User: The target is a bacterial plasmid stabilization system protein.

Target sequence: MEYSIAKEASQDLDEILDYFLVRNINAGSRFIREFNKKCQNIAQFPNIGRSYPKFDPRLRGIRLDSYIIFYRVFEDSIVIVRVVSGYRDLSSIFADVDDE

Starting nanobody, numbered sequentially: EVQLVESGGGLVKPGGSLRLSCAASGFTISDYATAWFRQAPGKEREFVSKISPDGSTLYADSVKGRFTISRDNAKNSLYLQMNSLRAEDTAVYYCARVDRNVYSFKPIWGQGTLVTVSS

Advisor: Every effect on binding is judged from a predicted complex and its interface, so structures and outcomes alike are computed, not measured.

User: What does K106T do in the nanobody's CDR3, where the lysine only grazes target S29?

Advisor: The calculation is essentially indifferent, so the starting design remains the reference, the best design so far. T106 makes no lasting contact with the target, and the lysine probably contributes little.

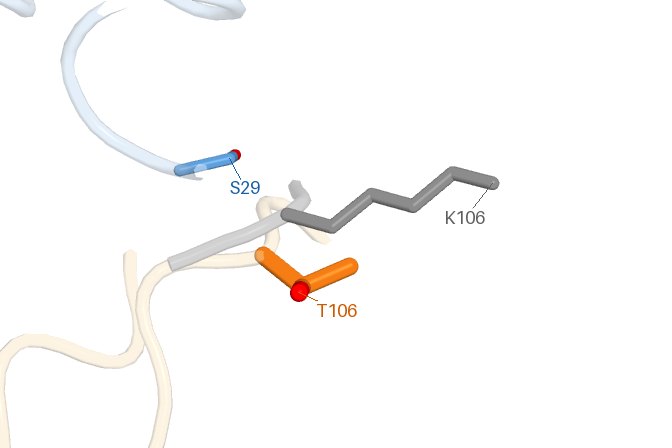
K106T beside target S29, with the old side chain gray, the new one orange and target residues blue. Here and below, any dashes link polar atoms that lie close in one sampled model; the discussion ignores those that don't recur across predictions.

User: In CDR2, L58 rests against target D18. How does L58W fare?

Advisor: It is disfavored. The mutant has no reliably predicted pose, so its contacts are unknown, though the indole may be too bulky here.

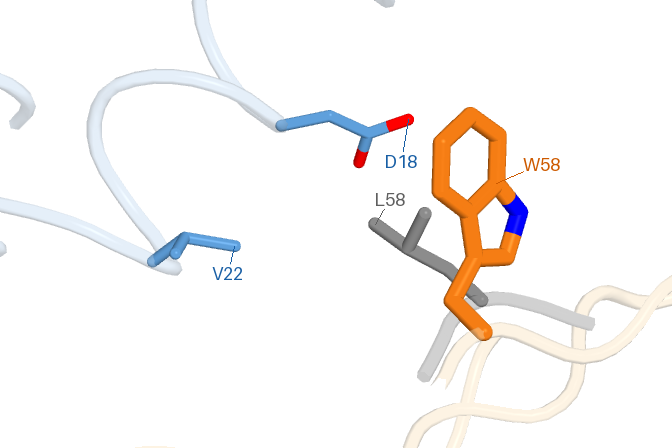
L58W with target D18 and V22.

User: What about K106Y, replacing the lysine that brushes target S29 with a ring?

Advisor: The calculation rates it about level with the reference, which stays. Y106 finds no steady partner, again suggesting a peripheral position. Binder R100 gains contact with target L17, without evident benefit.

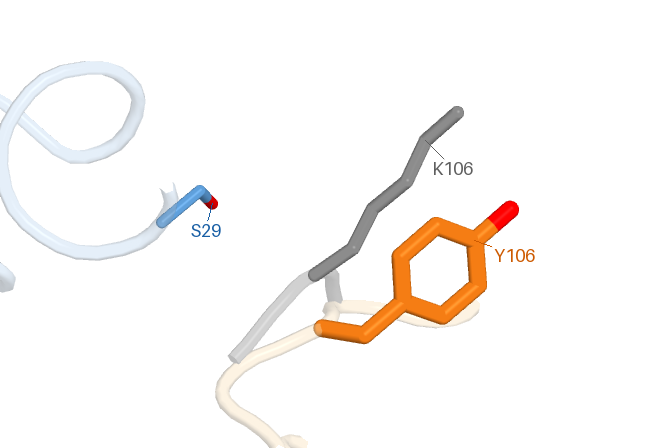
K106Y with target S29.

User: P107 in CDR3 lies against target I25. What happens with P107T?

Advisor: It is neither favored nor disfavored, and is not kept. T107 only skims I25, while binder R100 reaches target L17 and binder Y103 gains a backbone hydrogen bond to target N36. These shifts may offset one another.

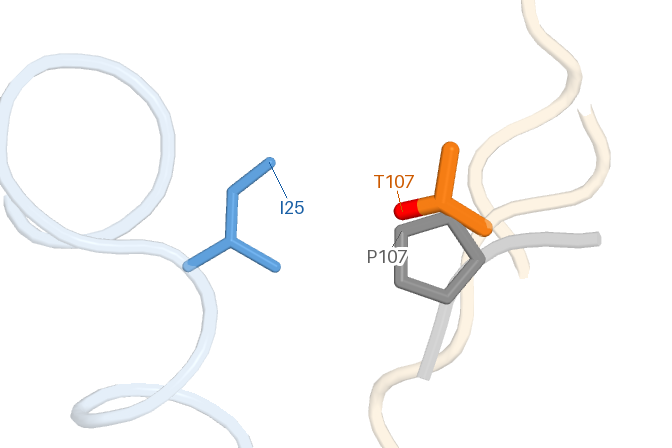
P107T with target I25.

User: R100 in CDR3 forms salt bridges with target D14 and D18. What does R100Q do?

Advisor: The calculation strongly favors it, and this mutant becomes the reference. Q100 hydrogen-bonds to both aspartates and to the backbone of D14, and leans on target L17. Binder V102 also gains contact with target S10, and binder F105 with target F20. The shorter, neutral amide seems to fit this helix better than arginine, satisfying the acids while letting the loop settle.

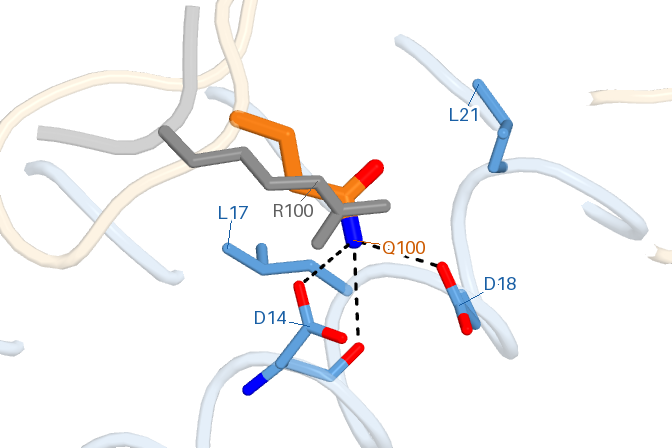
R100Q with target D14, L17, D18 and L21.

User: K50 in CDR2 makes a salt bridge with target D18 and touches target L21. How does K50R compare?

Advisor: This substitution is disfavored. R50 keeps both interactions, but binder Q100 loses its hydrogen bonds to the side chain and backbone of target D14. The larger charged group may disturb that neighboring network.

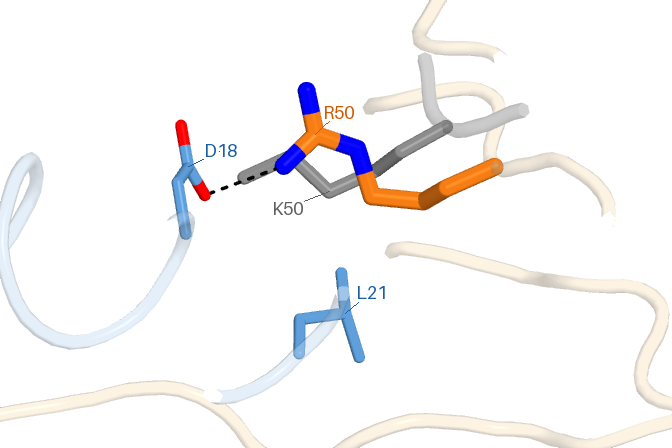
K50R with target D18 and L21.

User: And K50Y, replacing the same lysine beside target D18 and L21?

Advisor: It is strongly disfavored, and no dependable pose emerges. Tyrosine cannot form the salt bridge and adds a rigid ring. Taken with K50R, this suggests the site needs both positive charge and a slim shape.

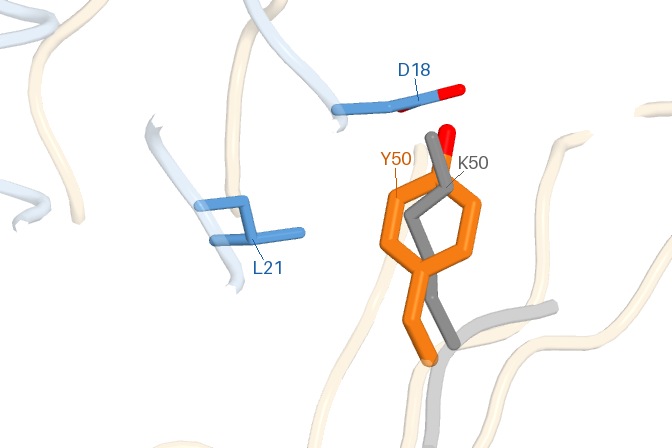
K50Y with target D18 and L21.

User: Y103 in CDR3 makes only glancing contact with target I32 and N36. What about Y103V?

Advisor: The calculation disfavors it. V103 just brushes N36. Binder V102 gains target F35 but loses target S10 and L13, and binder Q100 loses a hydrogen bond to target D14. The tyrosine may help position the loop despite touching little itself.

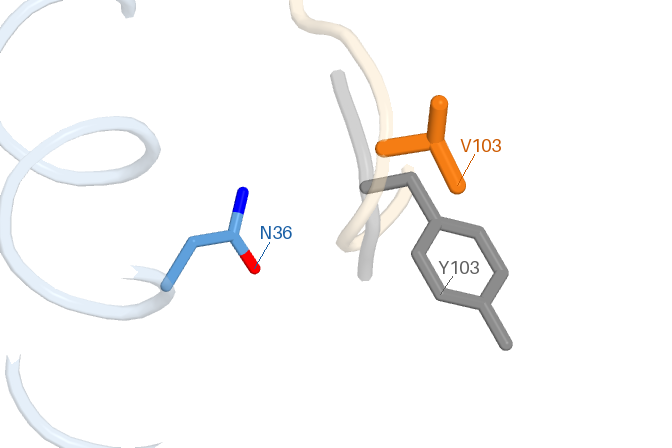
Y103V with target N36.

User: F105 in CDR3 nestles among target L17, F20, L21, I25, G28, S29 and I32, with a backbone hydrogen bond to S29. How does F105W do?

Advisor: It is disfavored. W105 retains L17, G28, S29 and I32, but loses F20, L21, I25 and the backbone bond. Binder Q100 also gives up a hydrogen bond to target D14, and binder V102 leaves target S10. The larger ring probably sits poorly in this hydrophobic pocket.

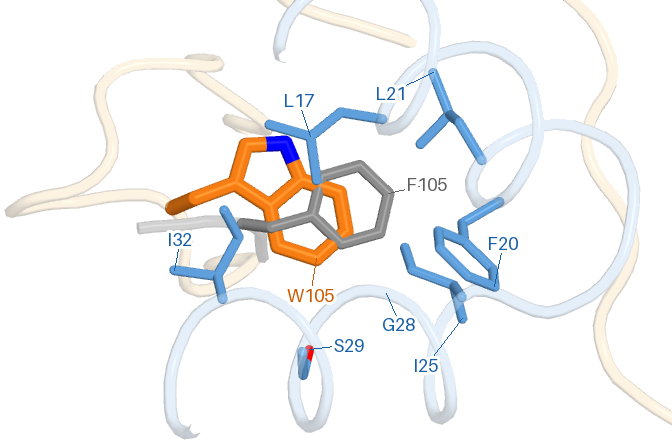
F105W with target L17, F20, L21, I25, G28, S29 and I32.

User: Binder L58 now touches target D18 and V22. What does L58Y give?

Advisor: A mutant that the calculation disfavors. Y58 holds no consistent contact with the target, so a flat ring appears to suit this spot less well than branched leucine.

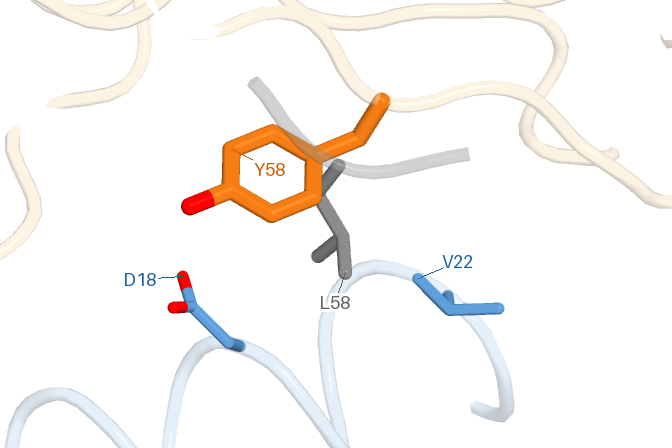
L58Y with target D18 and V22.

User: What happens with P107A, at the proline resting on target I25?

Advisor: It is favored, and the reference becomes R100Q+P107A. A107 touches I25 only lightly, so the contacts do not explain the gain. Since threonine is neutral in the starting design, removing proline may not be enough by itself, and small size or the presence of Q100 could matter.

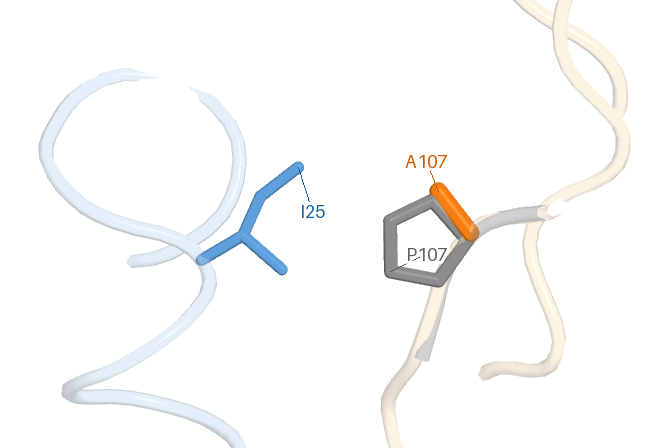
P107A with target I25.

User: S104 in CDR3 scarcely reaches target I32. How does S104W fare?

Advisor: The calculation strongly disfavors it. W104 also scarcely reaches I32, so the contacts offer no explanation. One possibility is that the loop's shape depends on a small or polar residue here.

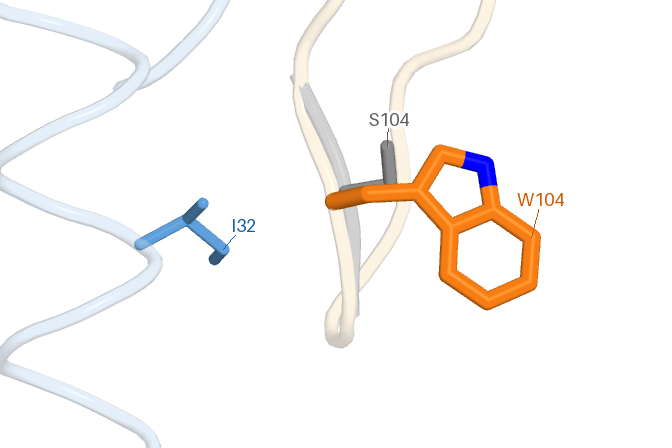
S104W with target I32.

User: Binder F105 still occupies its pocket, from target L17 to I32. What does F105W do with A107 present?

Advisor: Here it is strongly disfavored. W105 touches all the same pocket residues and hydrogen-bonds to target S29 and the backbone of target I25, while binder V102 gains target F35. However, the bond from its own backbone to S29 is gone, binder V98 loses target L21, and binder Q100 loses its bonds to target D14. In both backgrounds, accommodating tryptophan seems to cost interactions elsewhere.

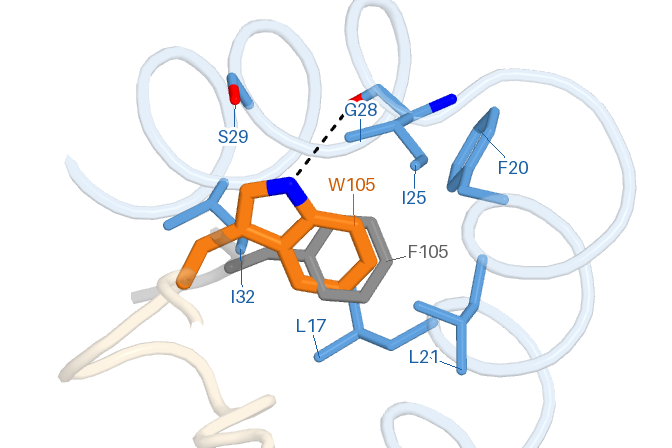
F105W with target L17, F20, L21, I25, G28, S29 and I32.

User: In this reference, binder L58 contacts target D18. What about L58V?

Advisor: Valine is disfavored. It makes only faint contact with D18, probably because it is too short. With both aromatic substitutions also disfavored, leucine seems to offer reach without excess bulk.

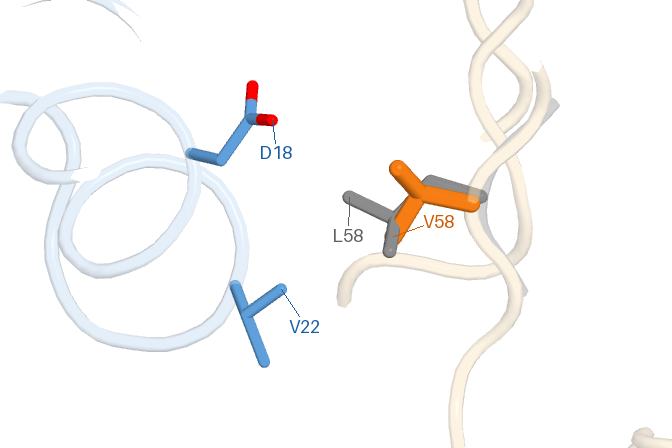
L58V with target D18 and V22.

User: What does F105H do, replacing the phenyl ring among target L17, L21, I25 and their neighbors?

Advisor: It is heavily disfavored, and the prediction cannot place the nanobody with confidence. Histidine is smaller and more polar, likely a poor match for this greasy pocket.

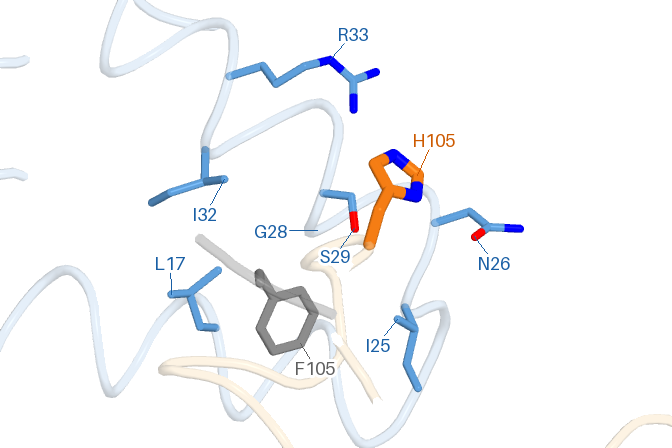
F105H, laid onto the earlier design's pose, with target L17, I25, N26, G28, S29, I32 and R33.

User: V102 in CDR3 touches target I5, S10 and L13, with a backbone hydrogen bond to target N36. How does V102P compare?

Advisor: The calculation favors it, and it joins the reference. P102 preserves all those interactions. Binder Y103 now rests on target I5 and binder L58 on target V22, although binder F105 loses target F20. Proline restricts the backbone and may hold the loop in a shape that already fits.

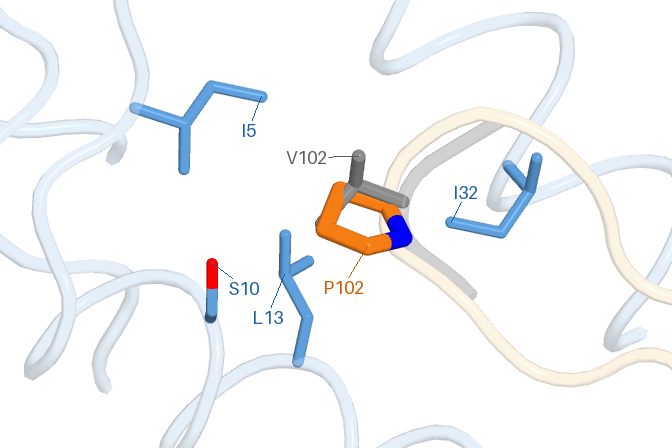
V102P with target I5, S10, L13 and I32.

User: Which design comes out best overall?

Advisor: R100Q+V102P+P107A, which is strongly favored over the start and has a confidently predicted interface.

Its sequence: EVQLVESGGGLVKPGGSLRLSCAASGFTISDYATAWFRQAPGKEREFVSKISPDGSTLYADSVKGRFTISRDNAKNSLYLQMNSLRAEDTAVYYCARVDQNPYSFKAIWGQGTLVTVSS

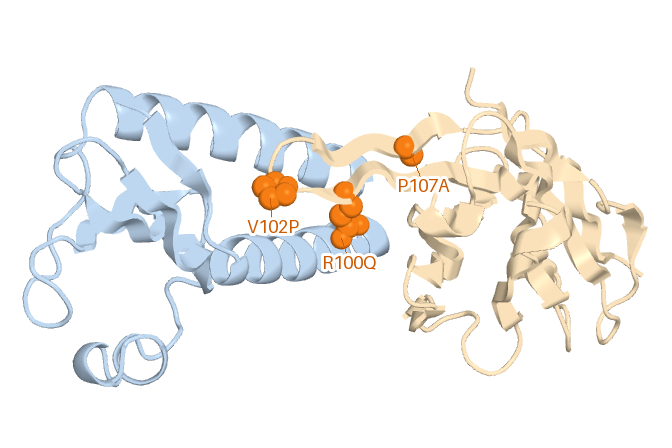
The whole final complex, with the target pale blue, the binder pale orange and the side chains that differ from the start as orange spheres.

User: What does this target want from a binder?

Advisor: The predictions favor hydrophobic cover for its helices alongside well-fitted polar contacts. Binder F105 fills the pocket lined by target L17, L21, I25, G28, S29 and I32. Binder V98 and framework F37 and F47, none of them varied here, together cover target L21, V22 and I25.

At target D14 and D18, the preference is for a hydrogen-bonding glutamine at binder position 100, with lysine at 50 supplying the salt bridge and leucine at 58 alongside. Elsewhere in CDR3, the predictions favor proline at 102 and tyrosine at 103 against target I5, and alanine at 107. Position 106 tolerates both substitutions tried.

They disfavor tryptophan or histidine at binder position 105, arginine or tyrosine at 50, large rings or valine at 58, valine at 103 and tryptophan at 104. Several disfavored mutants lose hydrogen bonding between binder Q100 and target D14, so that contact is worth checking even when a substitution looks sound locally.